Mutating a nanobody against a DUF427 domain-containing protein

The target is a DUF427 domain-containing protein from Algihabitans albus, and the binder is a 115-residue nanobody. Every structure and outcome here is computed, and none rests on a binding measurement. Residues are numbered sequentially along each chain, not by an antibody scheme.

Target: MAETKQKPRIDVVDLSETLEVLFNGEIITRSSRAKVLFEGSLPARYYVPASDVRLELLRPTATKTHCPWKGEANYFSIEVGGKVAEDAVWSYRNPIPEMTKIAGLLSFYPERVDKLHLV

Starting design: QVQLQESGGGLVQPGGSLRLSCAASGSISSILGTGWYRQPPGKQREWVATIFSSGRPGYADSVKGRFAISRDNAKNTVYLQMNDLKPEDTAVYYCNAFDVYSQSWGQGTQVTVSS

Predicted structure:
């Protein structure tokens, strides 16, 4: 058996719609510069530039995950008015070379925020 | 729930064309994109093309310029026009519809490009 699973095809496409994320009555991001990432048959994930996110509402956590095809992800919780969305945001700060298109972008778990939608 | 049904697959020679159809039924108002994935023999399913709710298409690099995705809203049907087909386009093609939380899949239609 091969030591490495077959690499899934990963495609990153600019999204023309505006991505909006809401948590506890606040707009966490409203970005017209989102990218959508398609990885095999996994759910599509949306990435936005950090400069479009209210970073003052994010709290870095100790959580890290590793993807052989993207690199190490670092995580953030969102805190608004005492309510916390734990580890709701991740970023590949230093992805593998093939994934430089998403370096430093932020992505959100839709189920851990109040709303994630395209406007 | 969205139900998806593909049609239009078949056997075609290299350089030929096929048009795939995906008819959608059920609740569609929250869908962000409808499109196509494919699974080549012995490989993982991979994205091919999406028409987003805005009407803008997106394509994987391997099919840009050869494939065109379009939508007929009156029929709730998405089409994939596949031109200049190559043996590496051989795969089961799956229609996919997604919103932010979930996705729905069709049953797949076989496309075989054989010299």
């Amino acid at each position: 058996m091969a030591e490495t699973k077959q690499k899934p095809r990963i495609d990153v496409v600019d999204l023309s719609e505006t991505l909006e994320v809401l948590f506890n009555g606040e707009i966490i991001t409203r970005s017209s510069r989102a990218k959508v990432l398609f990885e095999g048959s996994l759910p599509a994930r949306y990435y936005v530039p950090a400069s479009d996110v209210r970073l003052e509402l994010l709290r870095p956590t100790a959580t890290k995950t590793h993807c052989p095809w993207k690199g190490e992800a670092n995580y953030f919780s969102i805190e608004v008015g005492g309510k916390v969305a734990e580890d709701a945001v991740w970023s590949y700060r230093n992805p593998i070379p093939e994934m430089t298109k998403i370096a430093g972008l932020l992505s959100f778990y839709p189920e851990r925020v109040d709303k994630l939608h395209l406007v | 729930q969205v139900q998806l049904q593909e049609s239009g697959g078949g056997l075609v020679q290299p350089g030929g064309s096929l048009r795939l159809s995906c008819a959608a039924s059920g609740s569609i108002s929250s869908i962000l994109g409808t499109g196509w994935y494919r699974q080549p023999p012995g490989k993982q399913r991979e994205w091919v093309a999406t028409i987003f709710s805005s009407g803008r298409p997106g394509y994987a690099d391997s099919v840009k310029g050869r494939f065109a995705i379009s939508r007929d809203n009156a029929k709730n049907t998405v089409y994939l026009q596949m031109n200049d087909l190559k043996p590496e386009d051989t795969a089961v093609y799956y229609c996919n519809a997604f919103d932010v939380y979930s996705q729905s899949w069709g049953q797949g239609t076989q496309v075989t490009v054989s010299s």

The starting design meets the target with both framework and loops. In the framework, W47 lies against target D11, V13 and F38, E46 forms a salt bridge with target R9, and R45 and W105 touch target S41. CDR1 reaches target L118, CDR2 runs along target D14 to E17 and V36, and CDR3 meets target F38, S41, P110 and L116. Each candidate is made from, and compared with, the best design so far, called the parent.

1. R56S/V100A changes two loops. In CDR2, R56 hydrogen-bonds to target S16 and the backbone of target D14, while V100 in CDR3 touches target P110 and L116. Relative to the parent, the pair makes the nanobody a better predicted binder. S56 keeps a bond to S16 and A100 still touches L116, though binder W47 loses a backbone bond to target R9. Smaller side chains may seat the loops more easily, but neither mutation can take the credit alone. This candidate becomes the parent.

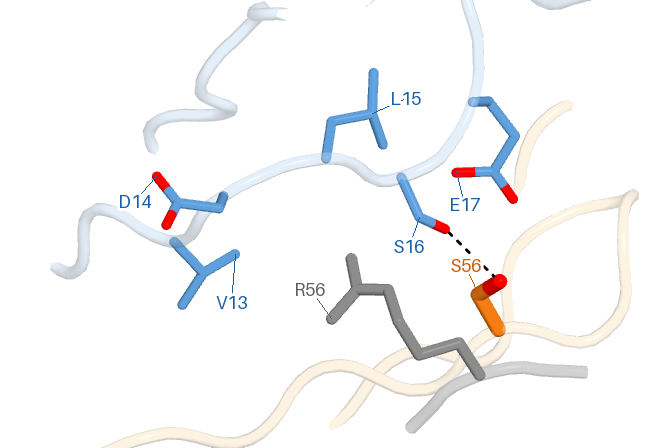
R56S beside target D14, S16 and E17, with the old side chain gray, the new one orange and target residues blue. The close-ups each come from a single predicted structure, whose polar contacts are dashed; the text goes by what most predictions agree on, which may be fewer bonds.

2. F98V replaces a CDR3 ring that rests against target F38. Predicted binding deteriorates sharply. V98 finds no lasting contact, and binder L32, F52 and A100 lose their contacts with target L118, F38 and L116, respectively. Valine is probably too short to fill the space, loosening the surrounding interface.

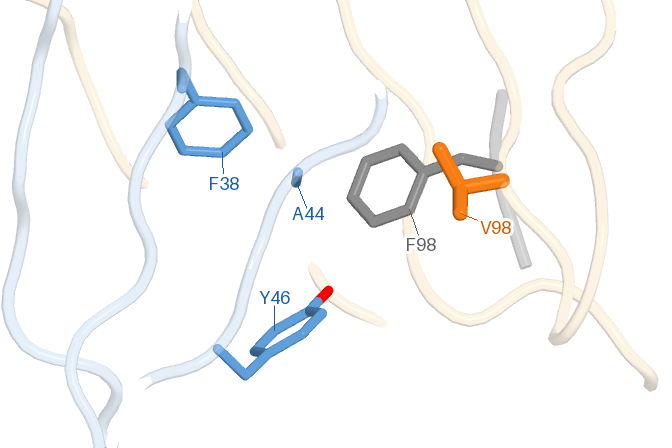
F98V with target F38, A44 and Y46.

3. F98I/A100I puts isoleucine in place of the ring against target F38 and the methyl against target L116. With these mutations, the binder is expected to bind far less tightly. I98 only grazes target F38, A44 and Y46, while I100 touches target P110 and L116. Losing the ring is a likely cost again, although position 100 may contribute.

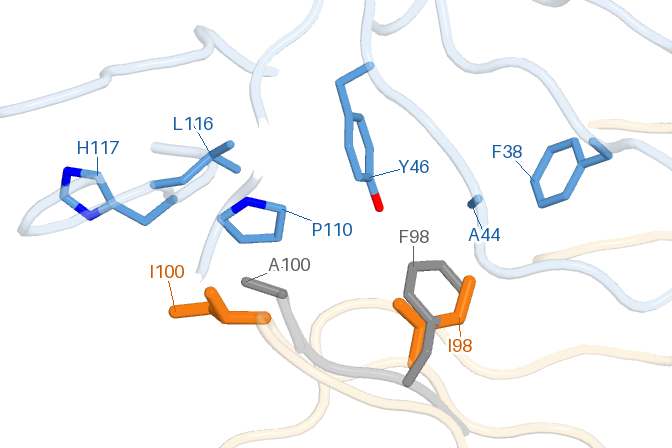
F98I/A100I with target F38, A44, Y46, P110 and L116.

4. L32V/Y59R alters L32 in CDR1, which touches target Y46 and L118, and Y59 in CDR2, which brushes target V13. The result is predicted to be about as good a binder as the parent. V32 keeps L118 but loses Y46, and R59 remains at the fringe. Both positions seem tolerant, unless their effects cancel. The parent is kept.

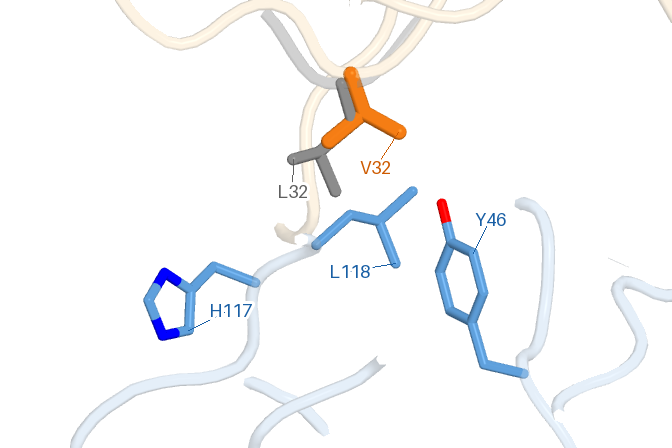
L32V with target Y46, H117 and L118.

5. S56Y replaces the small CDR2 residue that hydrogen-bonds to target S16. Computed binding falls far below the parent's. Y56 lies against S16 without making the bond. A bulky ring probably fits poorly beside this polar target loop, where serine offers a hydroxyl at short range.

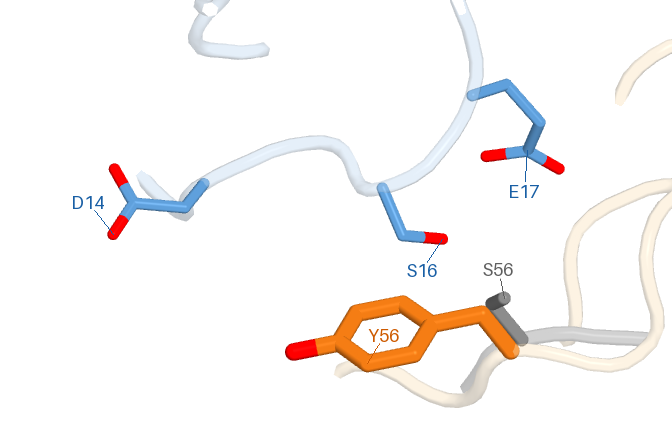
S56Y with target D14, S16 and E17.

6. F98Y adds a hydroxyl to the ring that meets target F38. The binder is expected to bind about as tightly as before. Y98 instead contacts target A44 and Y46, hydrogen-bonding to the latter. Set beside the valine and isoleucine results, this suggests that the aromatic ring matters more than its exact partners. The parent retains F98.

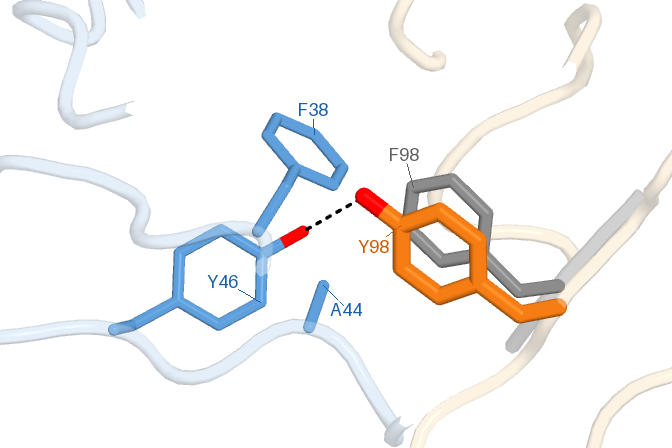
F98Y with target F38, A44 and Y46.

7. A100V/Y101E changes CDR3 neighbors: A100 touches target L116, and Y101 lies against target P110 and E111. Together the mutations make a poorer predicted binder. V100 regains P110, while E101 contacts only E111. Placing one acid beside another may be unfavorable, but the larger residue at 100 could also be responsible.

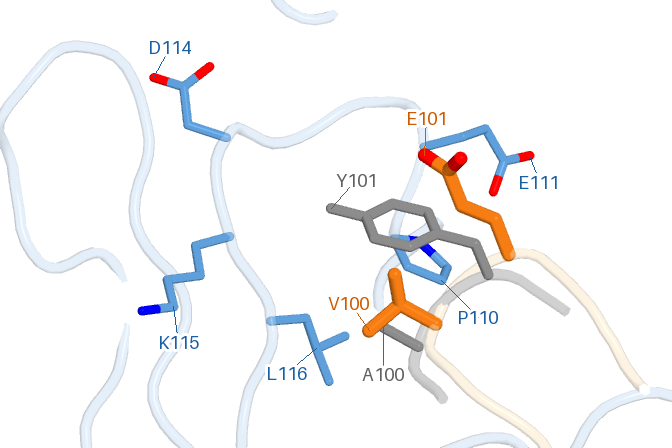
A100V/Y101E with target P110, E111 and L116.

8. A100T alone enlarges the side chain facing target L116. Modelled binding deteriorates relative to the parent. T100 still touches L116, and binder D61 now sits near the like-charged target D11. A branched, partly polar residue may suit this hydrophobic spot less well than a methyl group does.

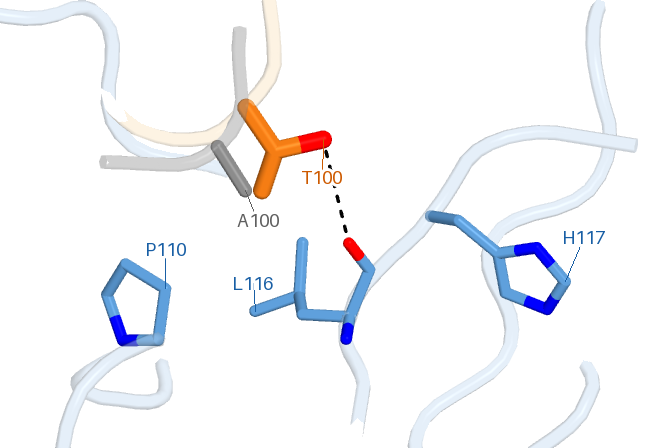
A100T with target P110, L116 and H117.

9. T50P/F52L alters two CDR2 residues. T50 skims target F38, whereas F52 spreads across target L15, E17, V36 and F38. The binder is expected to bind much less tightly. No reliable binding pose emerges, so new contacts cannot be read. Proline may distort the backbone, leucine may cover too little of the patch, or both.

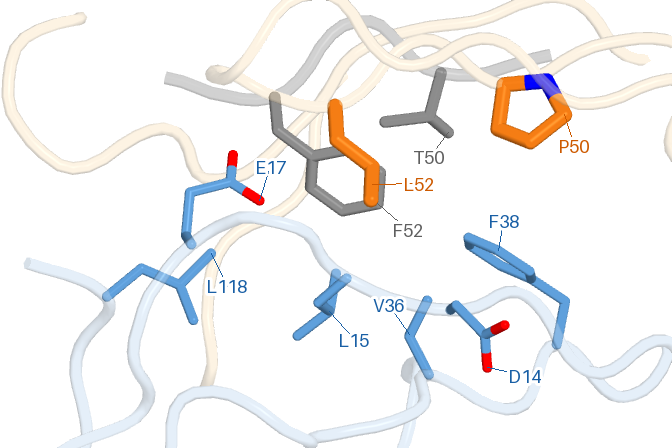
T50P/F52L with target L15, E17, V36 and F38.

10. S56E/Y59L replaces the serine bonded to target S16 and the tyrosine at the edge of target V13. The candidate is predicted to be a poorer binder than its parent. E56 hydrogen-bonds to S16 and to the backbone of target S16 and E17, but brings its charge close to that of E17. L59 stays peripheral. Repulsion may outweigh the added bonds, though the two mutations are not separated.

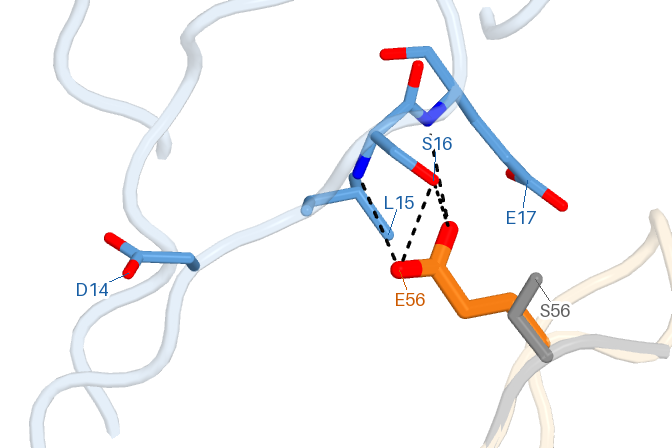
S56E with target L15, S16 and E17.

11. Y101L swaps out the CDR3 ring lying against target P110 and E111. Predicted binding improves over the parent. L101 touches the same residues, so the contacts do not explain the gain. A less bulky, uncharged side chain may simply fit this short helix better. Y101L is carried forward.

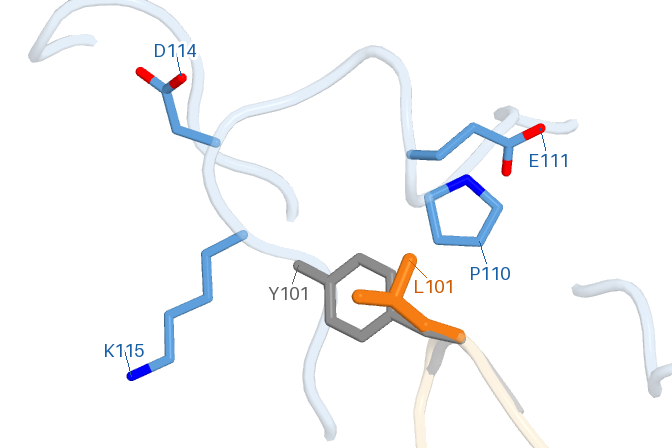
Y101L with target P110, E111, D114 and K115.

12. L101T puts a smaller, more polar residue in place of the leucine against target P110 and E111. The binder is expected to bind about as tightly as the parent. T101 keeps both contacts, suggesting that strong hydrophobicity is not required here. L101 stays.

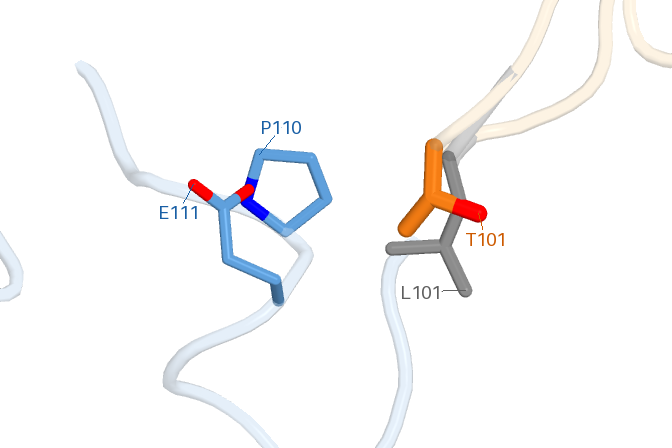
L101T with target P110 and E111.

13. S54G removes a CDR2 side chain that touches and hydrogen-bonds to target E17. Relative to the parent, this makes a better predicted binder. The backbone of binder G54 and G55 now bonds to E17, and binder F52 trades its contact with E17 for target V36. Glycine probably lets the loop curl around the glutamate and offer its backbone amides. This candidate is the new parent.

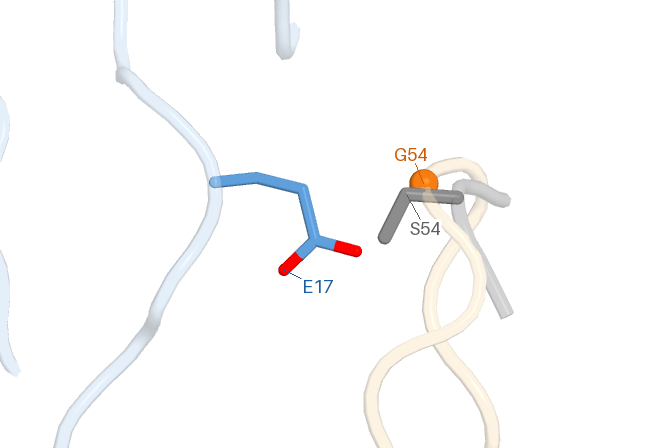
S54G with target E17.

14. G54S/A100V restores two starting residues, replacing the glycine bonded to target E17 and the alanine against target L116. Computed binding deteriorates greatly. S54 bonds to E17, but binder G55 and S56 lose their backbone bonds to it, and binder F52 leaves target V36. V100 touches target P110 and L116. Undoing the glycine likely explains part of the drop, and its size hints that valine costs something too.

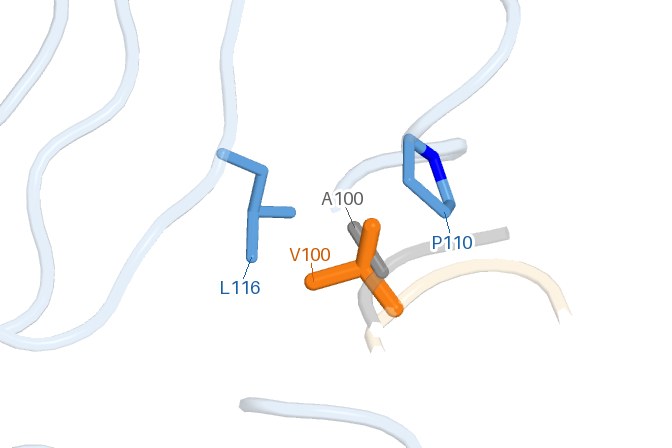
A100V with target P110 and L116.

15. L101M exchanges the leucine against target P110 and E111 for a longer, unbranched residue. The binder is expected to bind about as tightly as before. M101 makes the same contacts, consistent with a site that accepts several uncharged, nonaromatic side chains. The parent is unchanged.

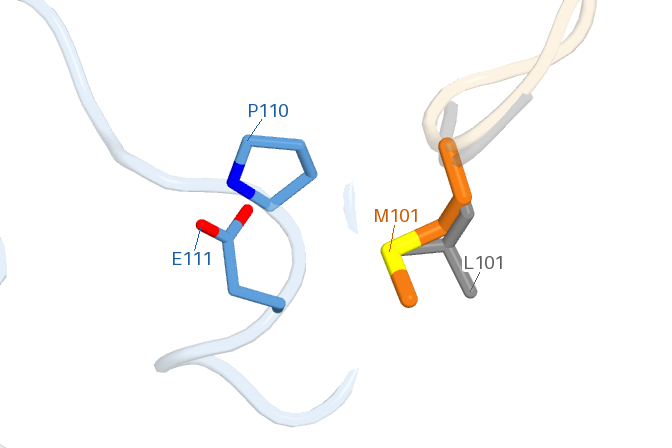
L101M with target P110 and E111.

16. F52I replaces the CDR2 ring that now spans target L15, V36, F38 and L118. This makes the nanobody a far poorer predicted binder, and its position on the target becomes uncertain. Isoleucine is hydrophobic, but apparently lacks the broad, flat face needed to bridge this patch. The same reasoning would fit the earlier leucine.

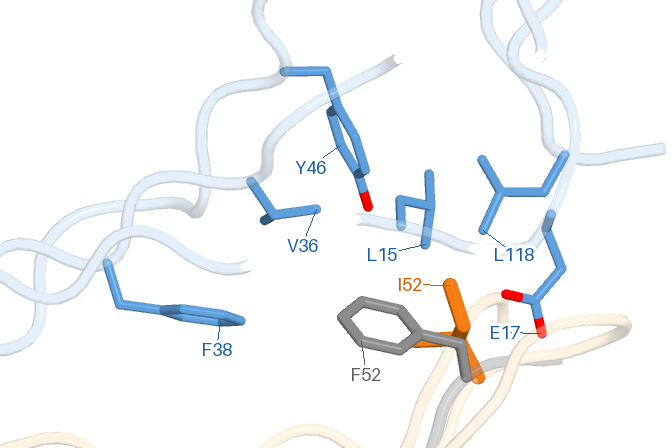
F52I, laid onto the parent's pose, with target L15, V36, F38 and L118.

The best design overall is candidate 13, carrying S54G/R56S/V100A/Y101L. It is predicted to bind far better than the starting design, and its interface is modelled with confidence.

Final design: QVQLQESGGGLVQPGGSLRLSCAASGSISSILGTGWYRQPPGKQREWVATIFSGGSPGYADSVKGRFAISRDNAKNTVYLQMNDLKPEDTAVYYCNAFDALSQSWGQGTQVTVSS

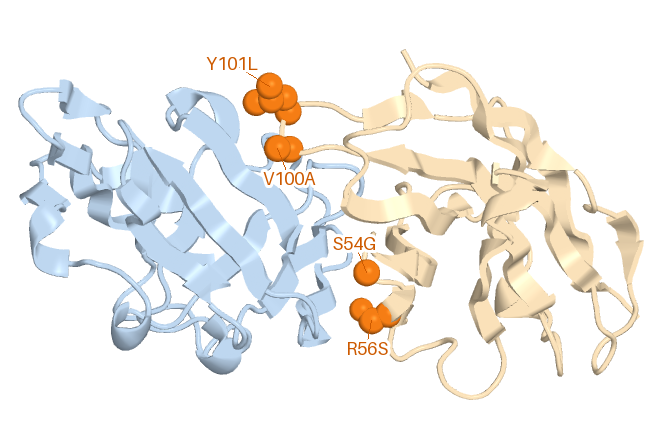
The final complex, with the target pale blue, the binder pale orange and side chains that differ from the start as orange spheres.

The predictions favor aromatic rings at binder positions 52 and 98, over the target's hydrophobic surface around F38. Phenylalanine serves at both, and tyrosine also suits 98. Around these rings they favor compact residues: G54 and S56 let CDR2 hydrogen-bond to target E17, and A100 fits against target L116. Position 101 does well with leucine, threonine or methionine against target P110 and E111, while 32 and 59 appear more forgiving. Binder Q44, R45, E46, W47, Q103 and W105 also contact the target, but their importance is untested.

The predictions disfavor branched aliphatic replacements for either ring, a bulky residue at 56 and larger, branched residues at 100. Acids facing target E17 or E111 also look unpromising, though that evidence comes only from paired mutations.